The target is an Enterococcus protein containing a glyoxalase/fosfomycin resistance/dioxygenase domain. Its binding site is a patch of largely hydrophobic strands, bordered by polar loops and a helix with charged side chains. All structures and binding effects described here are model predictions, and experiments might show otherwise.

Target sequence: MYQQLTANLMVDSIEETLVFYQEKLSFSLVASVPNDEGYLQFAIVEKDGLHLMFQERRNLIKEYPMLETSATKPGITLFIKVTDFDQLYQSLKSNVTLAADLHETFYGTKEFAILDNSGYVLTFAES

Starting design, an 85-residue minibinder: QLSSKEKEELVEELAKNLKENFKDAKDSKGAQAILKNEEQARKFAEEMVETALSDGIKDPKSILIRALRRFAEYLYSSDDKKKKQ

Structure prediction before any mutation:
């Protein structure tokens, strides 16, 4: 029986990713792990009960060598249903790179998509 | 290959690092479960160390990252109870 799913995103810089998610998307830092030089290798962020994890590329590849690439290349997108959709769109539309501007789907919901600092696509959909 | 004493030291270190990570976390039911119950925190740490060692991972920071990834699941434990009715 499946109980929980949480994405762990490969990124080149945890620090830059935290700036993006905290400043643009209002996530809060829950946990982080620095290496011996003080650079972050892992972080967990939270907003409204939604958790995301980020792991630095070289550290993640040590654990899962099959993920090795020459550079971080996002292989997934995230689909996020939200309340207060219009307020979120207005707050983001001029402050992030849009992957898809505001539109209405054929089934009648509003959506838009952004690019995060690493090129991950986050689609926000009206709940 | 680690002795029983060396495994115990990894467990103690992991349990300490988990508590340190959650001192600054916003309120979560999973963090509170770890902070409130030393026996439960230790049992979780033992499981994480054993799993990491079986995968060939002995570095304490790497063990901590693996534990925190699994522990994110526990951050939702009260919400999962509601979802699993």
């Amino acid at each position: 029986m499946y109980q929980q799913l949480t994405a762990n995103l490969m990124v080149d810089s945890i620090e830059e990713t935290l700036v993006f998610y905290q400043e643009k998307l209002s996530f809060s830092l829950v946990a982080s792990v620095p290496n011996d030089e003080g650079y972050l290798q892992f972080a967990i962020v939270e907003k409204d009960g939604l958790h995301l994890m980020f792991q630095e590329r070289r550290n993640l590849i040590k654990e899962y060598p099959m993920l090795e690439t020459s550079a971080t290349k996002p292989g997934i997108t995230l689909f996020i249903k939200v309340t207060d959709f219009d307020q979120l769109y207005q707050s983001l539309k001029s402050n992030v790179t849009l992957a898809a501007d505001l539109h209405e789907t054929f089934y009648g919901t509003k959506e838009f998509a952004i690019l995060d600092n690493s090129g991950y696509v986050l689609t926000f959909a009206e709940s | 290959q680690l002795s029983s004493k060396e495994k115990e030291e990894l467990v103690e270190e992991l349990a300490k690092n988990l508590k340190e990570n959650f001192k600054d976390a916003k309120d979560s039911k999973g963090a509170q479960a770890i902070l409130k119950n030393e026996e439960q925190a230790r049992k979780f740490a033992e499981e994480m160390v054993e799993t990491a060692l079986s995968d060939g991972i002995k570095d304490p920071k790497s063990i901590l990252i693996r534990a925190l990834r699994r522990f994110a699941e526990y951050l939702y434990s009260s919400d999962d109870k509601k979802k699993k009715q």

The binder engages mainly through its fourth helix, where L64, I65 and L68 cover a patch formed by target A31, V33 and F42. Binder R69 lies against target F42 and M53, hydrogen-bonds to Q55 and, like binder R66, forms a salt bridge with target E63. This design is the first lead; each variant is built on the current lead and compared with it.

I57F+L68R+L75Q+D80E is predicted to be harmful. The variant cannot be placed reliably on the target. Binder L68 had rested on target A31 and F42, and a charge on that nonpolar surface is a plausible cost, though the mutations are not tested separately.

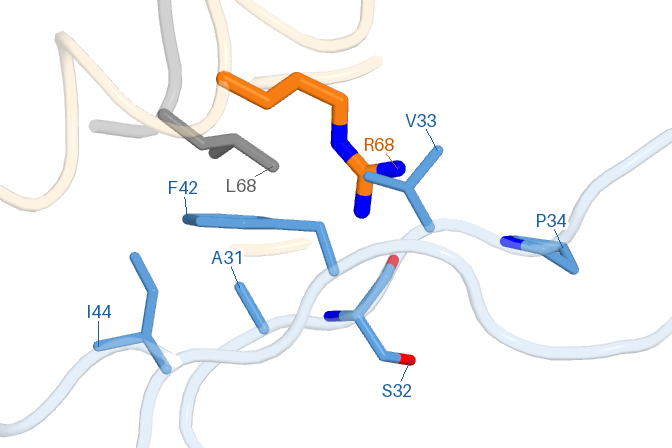
L68R laid onto the earlier design's pose near target A31, V33 and F42, with the old side chain gray, the new one orange and target residues blue. Throughout, dashed lines are the polar contacts of just the one model drawn; the text counts only contacts that most of the models share.

K61L+I65M+L68F ranks worse. All three positions had contacted target V33 or F42, and leucine cannot reproduce the side-chain hydrogen bonding available to binder K61, which had bonded to the backbone of target P34. The binding mode becomes uncertain, so no single mutation can be blamed.

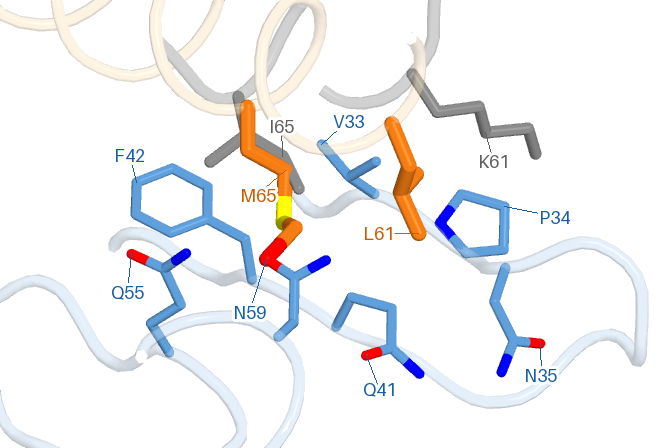
I65M and K61L beside target V33, P34 and F42.

N21V+F22Y+I65L+R69A is predicted to be damaging. Binder positions 21 and 22 had only grazed the target, whereas alanine at 69 removes the group that bonded to target Q55 and E63. That loss may be why no dependable pose emerges.

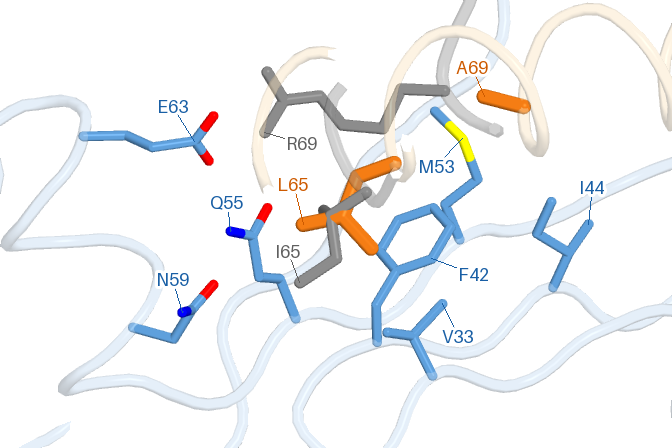
R69A and I65L near target F42, M53, Q55 and E63.

L64A+L68I+A72L+L75E also ranks worse. It shortens one binder side chain that covered target V33, reshapes another over A31 and F42, and adds bulk near I44 and charge near V30. The hydrophobic fit may suffer, but the pose is too uncertain to show how.

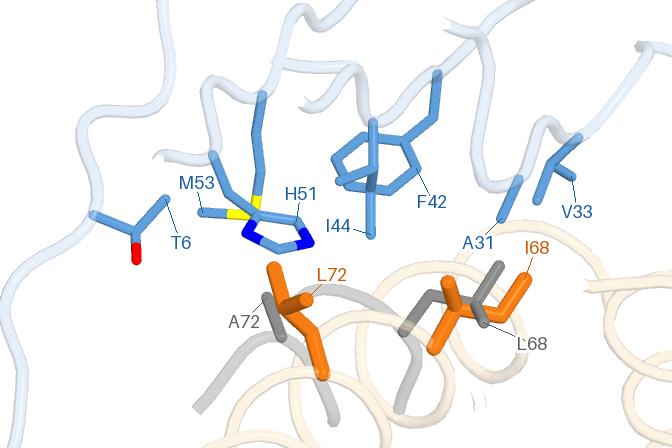
L68I and A72L facing target A31, F42 and I44.

I65V+Y76M+D80K is predicted to be harmful. Binder I65 had touched target V33 and F42, Y76 had lain against target Q4 and H51, and D80 had no stable partner. With no trustworthy placement for the variant, the cause stays unresolved.

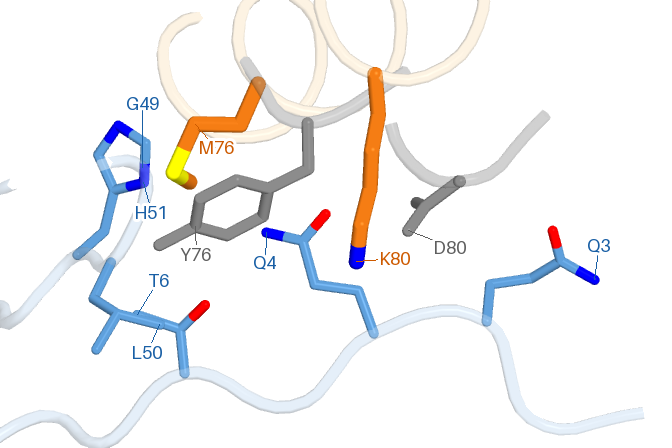
Y76M and D80K near target Q3, Q4 and H51.

K61Q+S62V+L68F is predicted to be advantageous and becomes the current lead. Binder Q61 keeps the hydrogen bond to the target P34 backbone and touches N35. Valine at 62 meets target K62 and E63, probably along their aliphatic stems, where serine had no lasting contact. Binder F68 covers target A31 and V33, while binder D59 gains a salt bridge to target K62. L68F also appeared in a losing variant, so its companions evidently matter.

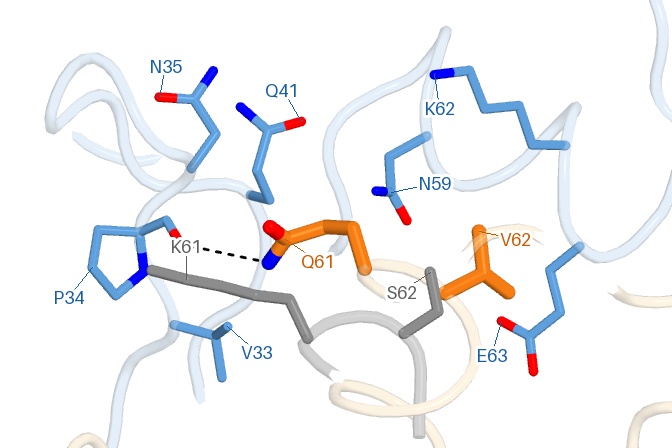
K61Q and S62V with target P34, N35, K62 and E63.

R69N+E73Q+L75W ranks worse than this new lead. Binder N69 still touches target F42 and M53, but the bonds to Q55 and E63 disappear, as suits a shorter, neutral side chain. New contacts, including binder W75 against target H51, apparently do not compensate.

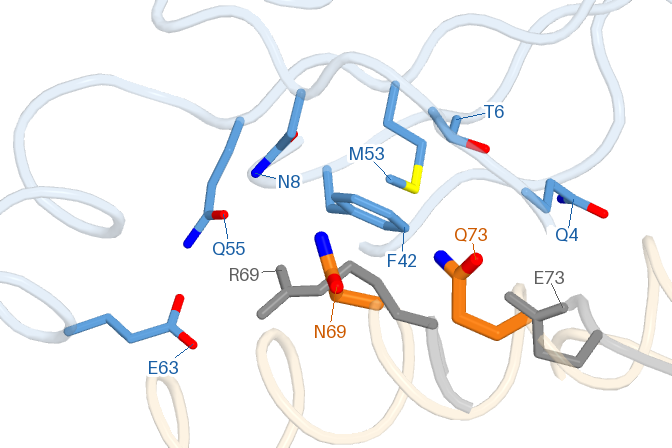
R69N and E73Q near target M53, Q55 and E63.

I65H+R69S is predicted to be highly damaging. Polar histidine replaces the binder isoleucine that lay on target V33, Q41 and F42, and serine has neither arginine's reach nor its charge. Disturbing both neighbors together probably explains the lack of a reliable pose.

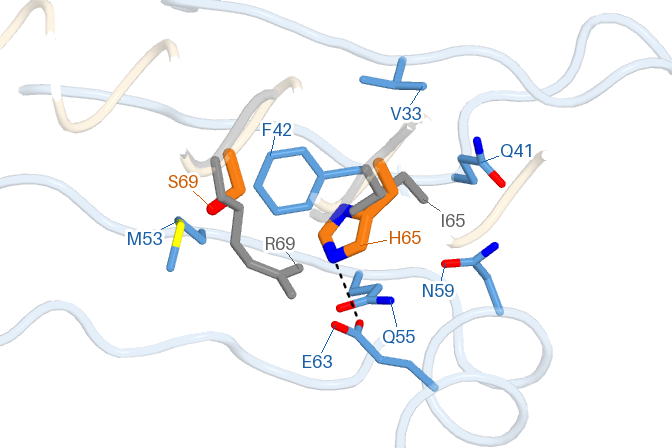
I65H and R69S facing target F42, Q55 and E63.

K26F+R69I+D79E is predicted to be harmful. Binder F26 settles against target V30, and binder E73 gains hydrogen bonds to target Q4 and T6. Isoleucine at 69 retains contact with target F42 and M53 but cannot bond to Q55 or E63, suggesting that nonpolar contact alone is insufficient there.

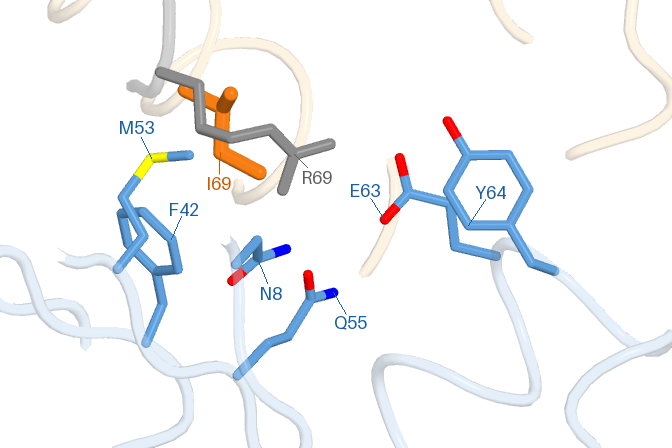
R69I among target F42, M53, Q55 and E63.

F68Y+R69F+D79R ranks far worse. Tyrosine adds a hydroxyl to the binder ring over target A31 and V33, and phenylalanine at 69 offers nothing to pair with target E63. Either could contribute, since the resulting arrangement is too uncertain to interpret.

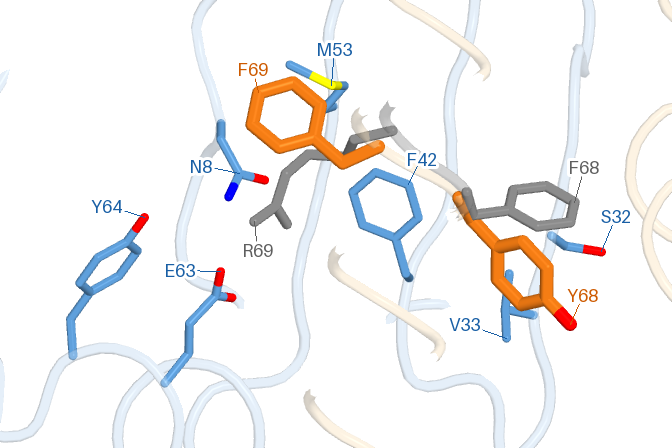
R69F and F68Y near target V33, F42, M53 and E63.

K26E+D59A+Q61Y+R69V is predicted to be very harmful. It removes the binder charges that paired with target K62 and E63, along with the amide that bonded to the target P34 backbone. So broad a polar loss is a likely reason the variant finds no dependable placement.

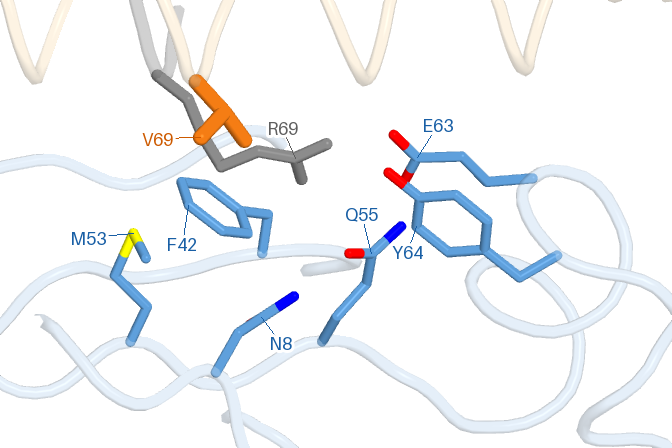
R69V laid onto the earlier design's pose near target F42, Q55 and E63.

I57L+I65V ranks far better and takes over as the current lead. Binder L57 touches target E63 as isoleucine did. The smaller V65 leaves target V33, keeps Q41 and F42, and adds Q55 and N59. Binder Q61 gives up the target P34 backbone and bonds through its own backbone to target N59, while binder N21 meets target A31 and bonds to the S32 backbone. These shifts suggest a slight reseating of the binder. I65V had also been part of a losing variant, so the credit belongs to the pair in this background.

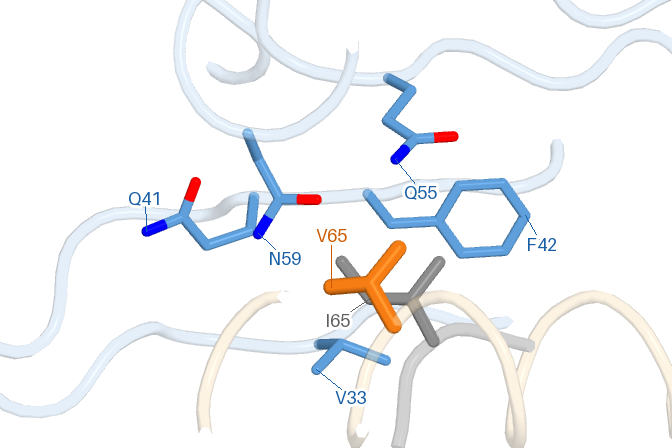
I65V among target V33, Q41, F42, Q55 and N59.

N17L+L18M+Y76I+K81E is predicted to be helpful and is carried forward as the current lead. Binder L17 rests on target V33, which asparagine only brushed, and binder F22 now meets target V30. Isoleucine at 76 keeps target H51 but drops I44 and M53, and binder R69 loses a contact with target N8. M18 and E81 make little or no contact. Better nonpolar coverage by the first helix may outweigh the losses.

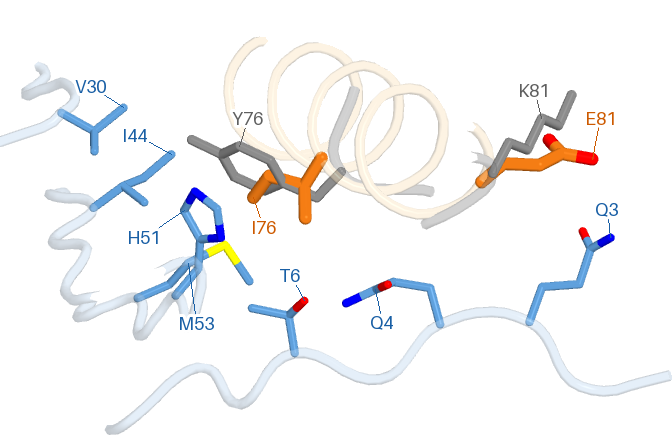
Y76I and K81E near target Q3, I44, H51 and M53.

Q61E+V62I+R69K ranks worse. Binder K69 preserves the bonds to target Q55 and E63 but loses M53. Glutamate at 61 touches target N35 without the hydrogen bonds that glutamine now makes to target Q41 and N59. Although binder I62 gains target N59, binder V65 loses target Q41 and Q55, and L57 leaves target E63. Retaining the positive charge does not rescue this combination.

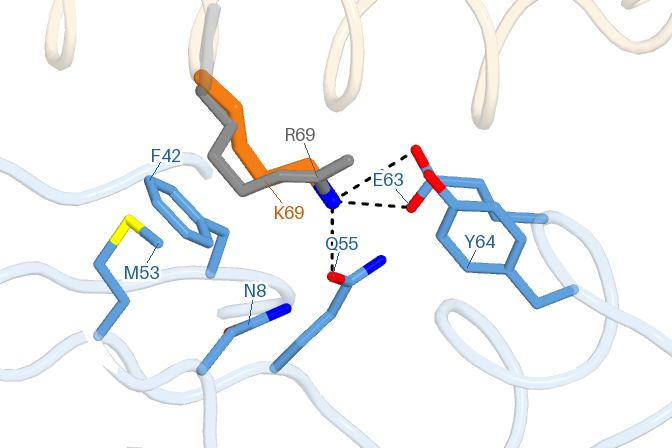
R69K beside target F42, M53, Q55 and E63.

D59L+Q61H+R70W+K83R is predicted to be strongly damaging. Binder L59 touches target K62 but cannot form the salt bridge. Binder H61 hydrogen-bonds to target D36 in place of Q41, and binder V65 also loses target Q41. The other two mutations give up only marginal contacts, so the lost ion pair and the changes around Q41 are the likelier causes.

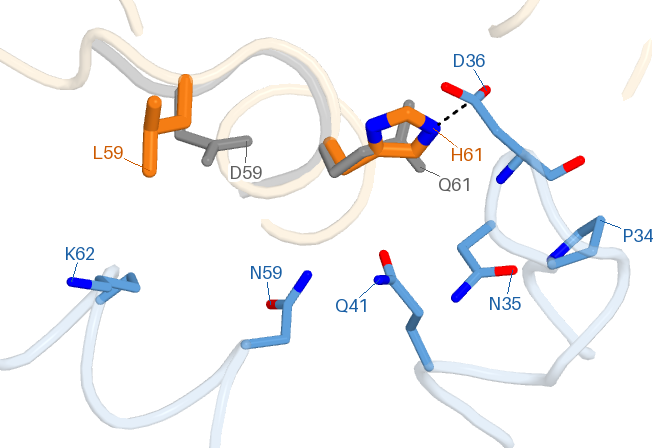
Q61H and D59L near target N35, D36, Q41 and K62.

D59E+Q61F+R70I+S77T ranks worse. Binder E59 keeps the salt bridge to target K62. Binder F61 lies against target N35 and D36 but cannot hydrogen-bond to Q41, which again loses contact with binder V65. Positions 70 and 77 contribute little direct contact. The milder setback is consistent with a benefit from keeping the acid at 59, without isolating it.

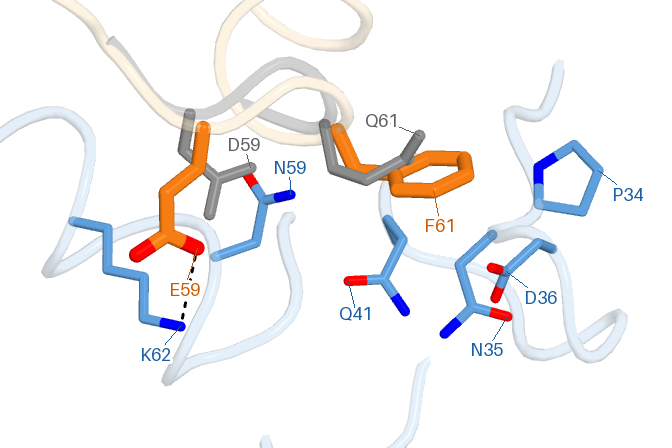
Q61F and D59E near target N35, D36, Q41 and K62.

The best design overall carries N17L+L18M+I57L+K61Q+S62V+I65V+L68F+Y76I+K81E. It ranks far better than the start, and its interface is predicted with confidence.

Final design: QLSSKEKEELVEELAKLMKENFKDAKDSKGAQAILKNEEQARKFAEEMVETALSDGLKDPQVILVRAFRRFAEYLISSDDEKKKQ

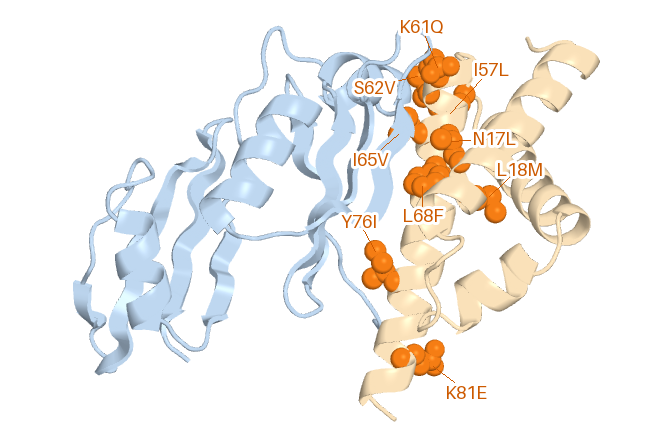
The final complex, with the target pale blue, the binder pale orange and side chains that differ from the start as orange spheres.

For this target, the predictions favor a nonpolar cover over its strands, held by polar bonds at the edge. Binder L17, F22, L64 and F68 cover target V30, A31, V33 and F42, while N21 bonds to the target S32 backbone. A compact valine at binder 65 fits among target Q41, F42, Q55 and N59, and I76 meets target H51. Arginine is favored at binder 69, where its stem can lie on target F42 and M53 and its charged tip can reach Q55 and E63; every variant replacing it ranks worse. Along the target helix, the preferred binder residues are an acid at 59 for target K62, R66 for target E63, and aliphatic side chains at 57 and 62. Glutamine at binder 61 supplies a hydrogen bond to target Q41.

The predictions discourage removing the charges at binder 59 and 69, placing aromatic rings at 61, and adding polar groups at 65 or 68. Since mutations were always made in groups, these preferences are inferences, and each may depend on the surrounding sequence.